Our target is a bacterial PIN domain-containing protein, with this sequence: MRFLIDTHTFLWFVNDSSQLSDTARFILESEVDLWISSASLWEIAIKVSVKKLTLPQPFDLFITNQLELNEIETLYPSILHLNSLSELTFHHRDPFDRLIIAQAIVENVPIISTDSWFDTYAIQRIW

We start from an 89-residue minibinder: MTEEERRALARRETLVLLDEYRPVYRALEASVKARGGGPKTEADRAAERRLLYLLGRISEHARVGFDPPIHDMVMERIKAKLERLMAIN

Co-folded model of the target and the binder:
């Protein structure tokens, strides 16, 4: 079984932030199988490009290094994921999070996220 | 000490033990790869004993610090990964 992490969880983990819950840190540090959606990577790239986020390295080097170091695999959108997104009821407004939710539903995996709006969907949220 | 204080302490102890566990696990993993199917070394066996000890300590504190679905799921995965690694040769 794998865990899907959202954008904030990834950034807090790689920065060793105290904003991670003990539960999230326990799972993330336990060498379990982790996925990050390419939607999260896309969101990060956009935030860097519009200067809302600063990384300590260029984007490609930072992401490649962090995914390798933390053994995180990228989950790319499939047609099945996009079909699920197209049918997703409108509770959450963020388009990146909506794709992440759709992927969690299709893959039937828990998501590690502090965002309680995810609880309005039929997914398991862990924080 | 209150119940919540006891649980918080157990959570912190779990995370401290994991920080000790991870480098030992990675060193064993690297050694297994370098052996290429060769026999276990005494250093490998010592690392395995240390990891089994730490895993028991982690499980003990995680059971106090985390809710059953979480500690059961995580501990099952850590244990399964270690067992697979130790089974090589």
């Amino acid at each position: 079984m794998r865990f899907l992490i959202d954008t904030h969880t990834f950034l807090w983990f790689v920065n060793d932030s105290s904003q991670l819950s003990d539960t999230a840190r326990f799972i993330l540090e336990s060498e379990v199988d982790l996925w990050i959606s390419s939607a999260s990577l896309w969101e990060i790239a956009i935030k860097v490009s519009v200067k809302k986020l600063t990384l300590p390295q260029p984007f490609d080097l930072f992401i490649t290094n962090q995914l390798e170091l933390n053994e995180i695999e990228t989950l790319y959108p499939s047609i099945l994921h996009l079909n699920s997104l197209s049918e997703l009821t409108f509770h959450h407004r963020d388009p990146f999070d909506r794709l992440i939710i759709a992927q969690a539903i299709v893959e039937n995996v828990p998501i590690i996220s502090t965002d309680s709006w995810f609880d309005t969907y039929a997914i398991q949220r862990i924080w | 000490m209150t119940e919540e204080e006891r649980r918080a302490l157990a959570r912190r102890e779990t995370l401290v033990l994991l920080d000790e566990y991870r480098p030992v696990y990675r060193a064993l993993e690297a050694s297994v790869k370098a052996r290429g199917g060769g026999p276990k070394t005494e250093a490998d066996r010592a690392a395995e004993r240390r990891l089994l000890y730490l895993l028991g300590r982690i499980s003990e504190h995680a059971r106090v610090g985390f809710d059953p679905p979480i500690h059961d799921m995580v501990m099952e995965r850590i244990k399964a990964k270690l067992e697979r690694l130790m089974a090589i040769n």

At the site, a target helix presents F26 and I27 among the polar D22, T23, R25 and E29. Target F3 and I126 add hydrophobic surface from the strands, while E31, D33 and E71 form an acidic edge. All the structures and binding effects here are computed rather than measured, and may be mistaken.

The first trial changes binder K to L at position 81, where the lysine lies against target E31 and hydrogen bonds to its backbone. This is predicted to be severely damaging. The variant cannot be placed reliably on the target, so we can only infer that leucine suits this acidic edge poorly.

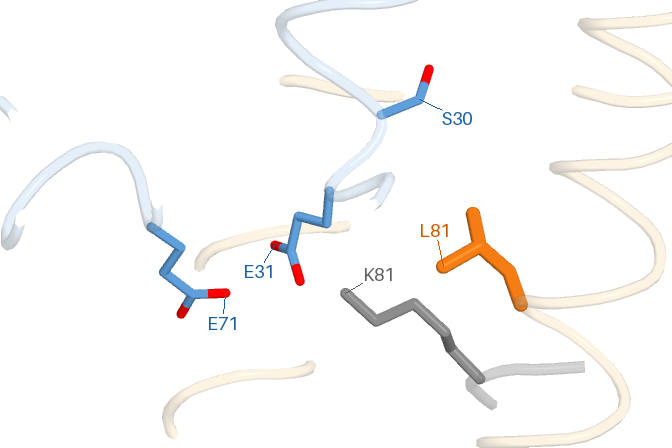
K to L at position 81, overlaid on the parent pose, with the old side chain gray, the new one orange, and target S30, E31 and E71 blue. Only one of the repeated predictions is pictured each time, with dashes for its possible hydrogen bonds; the text counts only contacts that most of the models share.

Next comes F to M at position 66, a binder loop residue touching target D22, T23 and F26. The mutation is predicted to be damaging. Methionine keeps only the latter two contacts, and binder I70 loses target F26, suggesting that the broad ring fills this space better.

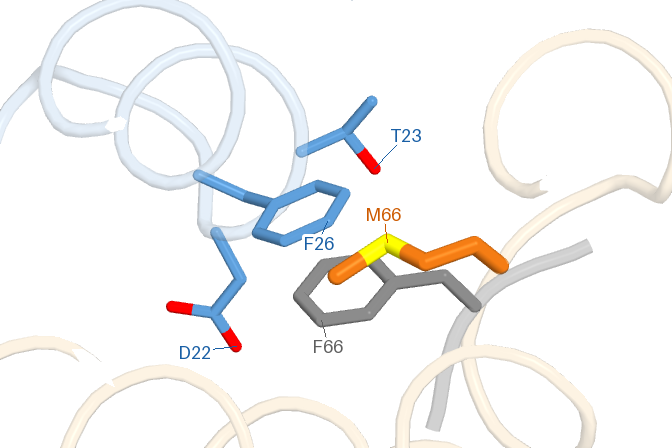
F to M at position 66, with target D22, T23 and F26.

Now take R to M at position 26, where the binder's arginine only grazes target E31. The change is predicted to be tolerated, without a gain, so the parent sequence stays. Methionine makes no lasting contact, and in this background there is probably little to lose.

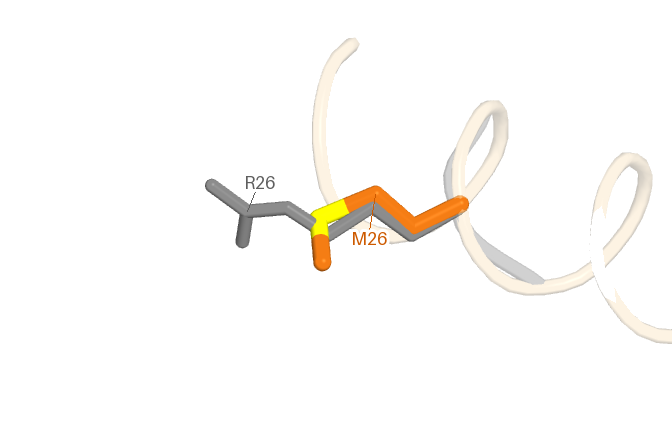
R to M at position 26, with the old binder overlaid on the new pose and no target residue near enough to draw.

Along the same binder helix, E to R at position 29 replaces a glutamate close to target E71. This is predicted to be advantageous, and it enters the parent sequence. Arginine forms a salt bridge with target E71, and binder R26 gains a hydrogen bond to target N70. Turning repulsion into attraction is the likely benefit.

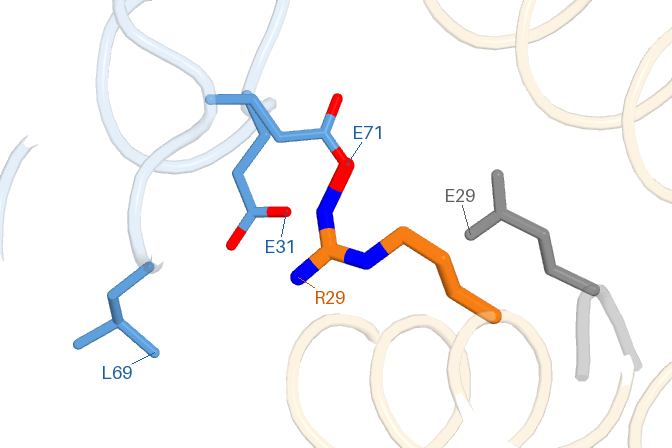
E to R at position 29, with target E31, L69 and E71.

What about R to H at position 22? This binder arginine rests on target E29 and forms a salt bridge with target E31. The mutation is predicted to be strongly damaging. Histidine hydrogen bonds to target E31, but it is shorter and mostly uncharged, so it probably complements these acids less well.

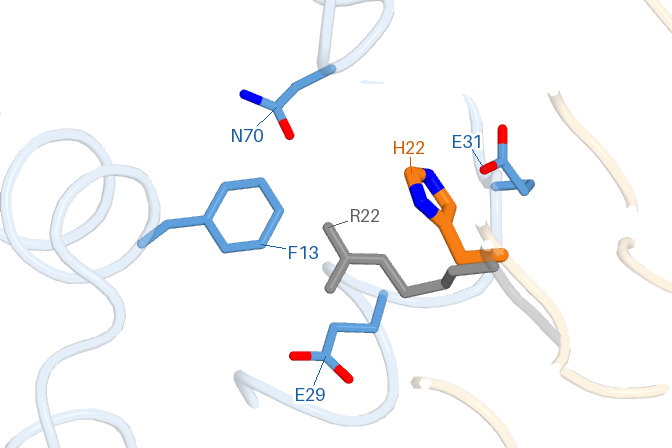
R to H at position 22, with target F13, E29, E31 and N70.

In the binder's second helix, A to I at position 62 enlarges a residue touching target F26. It is predicted to be severely damaging. Isoleucine still meets the ring, but contacts shift elsewhere, with binder I70 leaving target T23 and binder R26 no longer resting on target L69. The extra bulk may alter how the binder sits.

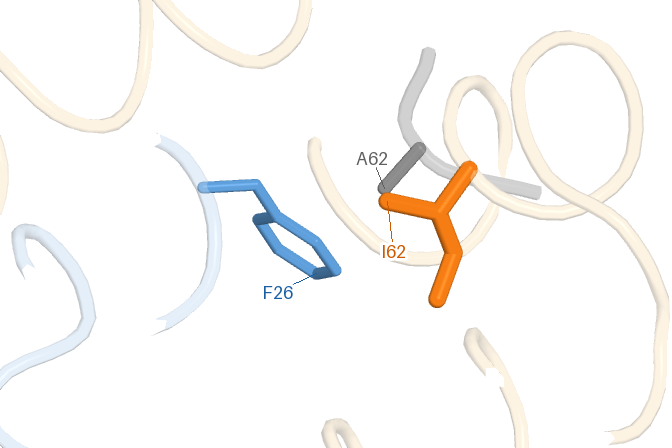
A to I at position 62, with target F26.

In the third helix, we have M to F at position 73, where methionine contacts target F3. This is predicted to be tolerated, and the parent sequence is unchanged. Phenylalanine reaches target M1 as well, but binder V74 loses target I27 and binder R29 sits less closely on target E71, perhaps offsetting the gain.

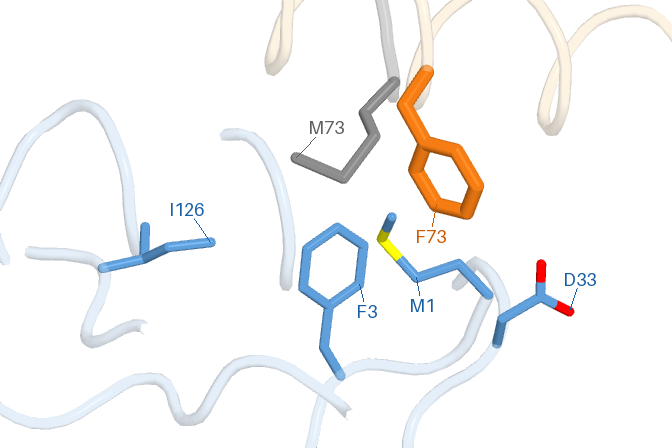
M to F at position 73, with target M1, F3, D33 and I126.

The next trial is L to F at position 15, where the binder's leucine lies across target D22, R25 and F26. The mutation is predicted to be advantageous and is carried forward. Phenylalanine touches the same residues, possibly covering them more fully, while binder Y21, R22 and Y25 settle against target E31.

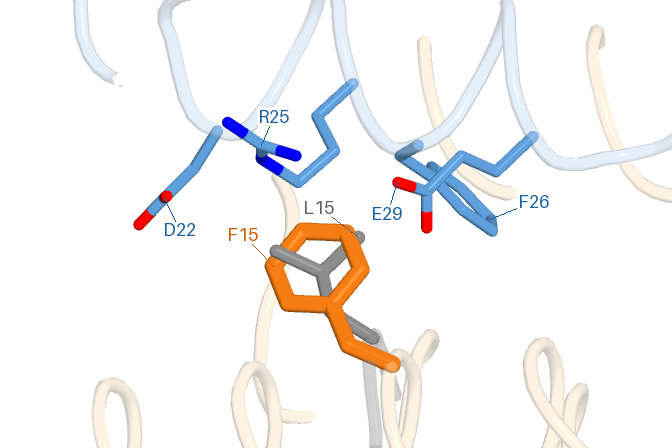
L to F at position 15, with target D22, R25, F26 and E29.

Consider R to K at position 26. In the current parent sequence, this arginine forms a salt bridge with target E31 and hydrogen bonds to target N70 and the backbone of target L69. The swap is predicted to be highly damaging. Lysine keeps the charge but hardly meets the target, probably because it lacks arginine's reach and branched set of hydrogen bond donors. The earlier methionine trial had no such network to disrupt.

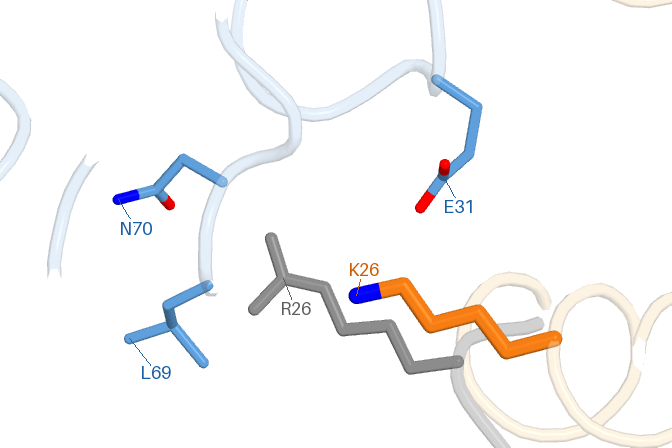
R to K at position 26, with target E31, L69 and N70.

With R to G at position 84, we remove a binder side chain that forms a salt bridge with target D33. This is predicted to be damaging. Glycine has no stable contact with the target. The lost charge pair is a likely cause, and glycine may also loosen the helix.

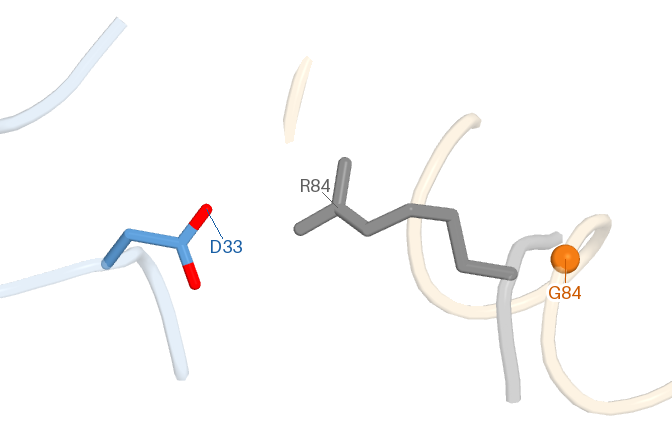
R to G at position 84, with target D33.

R to K at position 11 alters another salt bridge, this one to target D22. Lysine is predicted to be tolerated, though it is not adopted. It preserves both the packing and the bridge, so either positive side chain seems to serve here.

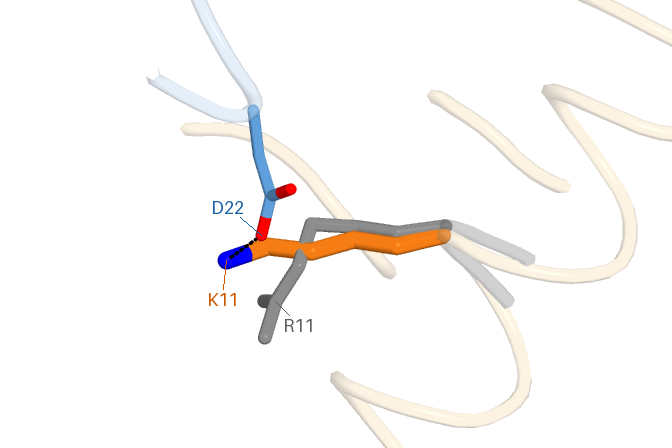
R to K at position 11, with target D22.

Nearby, T to V at position 14 changes a binder residue resting on target F26. The mutation is predicted to be tolerated, and the parent sequence keeps threonine. Valine holds the same contact, plausibly because its shape is similar, although binder L18 slips off that ring.

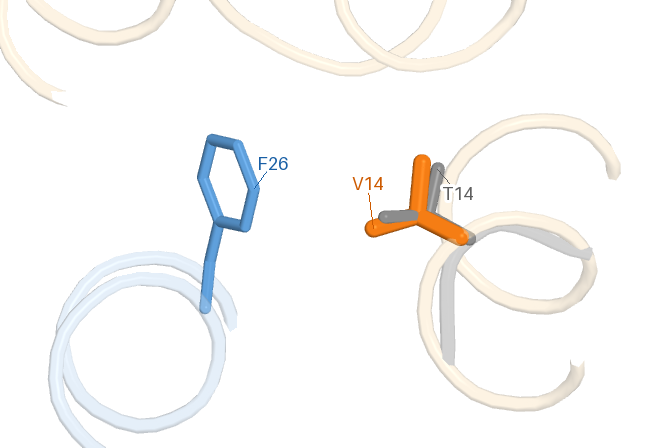
T to V at position 14, with target F26.

Now we try I to A at position 78, where the binder's isoleucine meets target S30. This is predicted to be advantageous, and alanine joins the parent sequence. It still touches the serine, while binder I70 gains target I126 and binder M75 gains target F26. A smaller residue may let the third helix sit closer, outweighing the loss of the salt bridge from binder R22 to target E31.

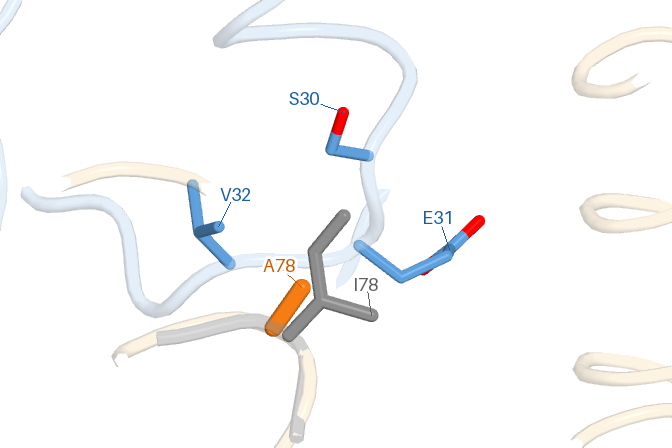
I to A at position 78, with target S30, E31 and V32.

Next door, R to A at position 77 shortens a binder side chain spanning target M1, F3 and V32. It is predicted to be tolerated, but is not carried forward. Alanine retains only target V32, while binder M73 picks up target M1, which may compensate.

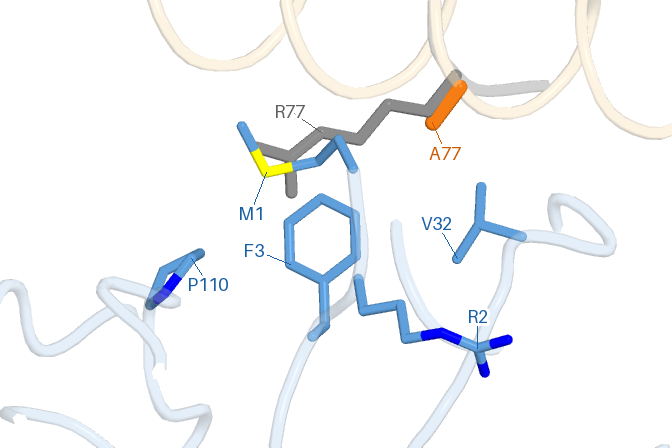
R to A at position 77, with target M1, R2, F3, V32 and P110.

Then there is K to A at position 81, where the binder's lysine now touches target V32 and forms a salt bridge with target E71. The mutation is predicted to be damaging. Alanine merely brushes target E31, and new bridges to that residue from binder R22 and R29 apparently fall short. As with leucine, losing a long, positive side chain is the likely cost.

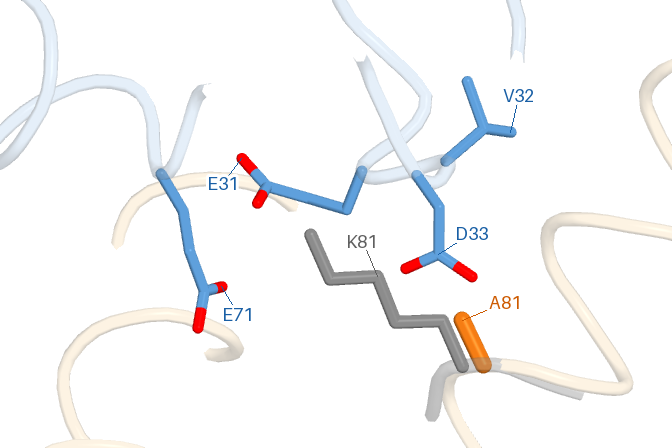
K to A at position 81, with target E31, V32, D33 and E71.

Back in the first helix, L to Y at position 18 replaces a residue lying against target E29 and S30. This is predicted to be damaging. Tyrosine keeps both partners and adds target F26, so the contacts do not explain the result.

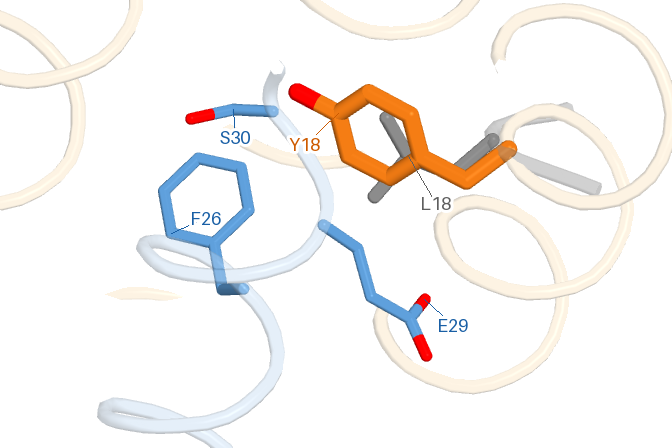
L to Y at position 18, with target F26, E29 and S30.

The best design in the series combines L to F at position 15, E to R at position 29 and I to A at position 78. It is predicted to bind far better than the start, with a confidently modelled interface.

Its sequence is: MTEEERRALARRETFVLLDEYRPVYRALRASVKARGGGPKTEADRAAERRLLYLLGRISEHARVGFDPPIHDMVMERAKAKLERLMAIN

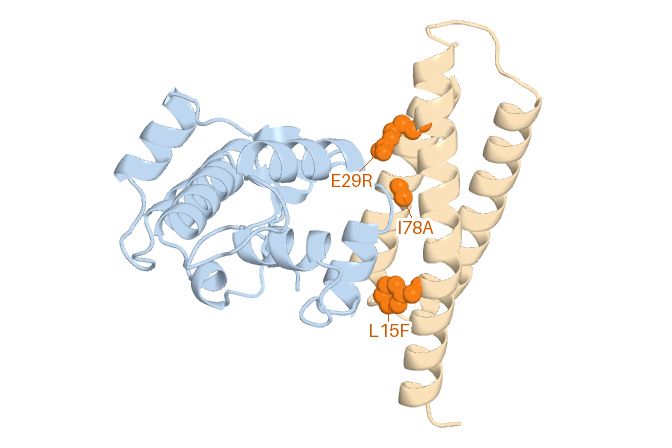
The whole final complex, with the target pale blue, the binder pale orange, and side chains that differ from the start as orange spheres.

So what does this target want? The predictions favor a close hydrophobic fit around target F26, with phenylalanine at binder positions 15 and 66, and small alanines at 62 and, opposite target S30, at 78. Along the acidic edge they favor long, positive binder side chains: arginine at 22, 26, 29 and 84, and lysine at 81. Binder positions 11, 14, 73 and 77 accept the substitutions tried.

The predictions argue against an acid facing target E71, added bulk at binder positions 18, 62 or 78, and removing the positive charges that engage the acidic edge. They also caution against treating lysine as a stand-in for arginine where arginine holds a hydrogen bond network, as it does at binder position 26.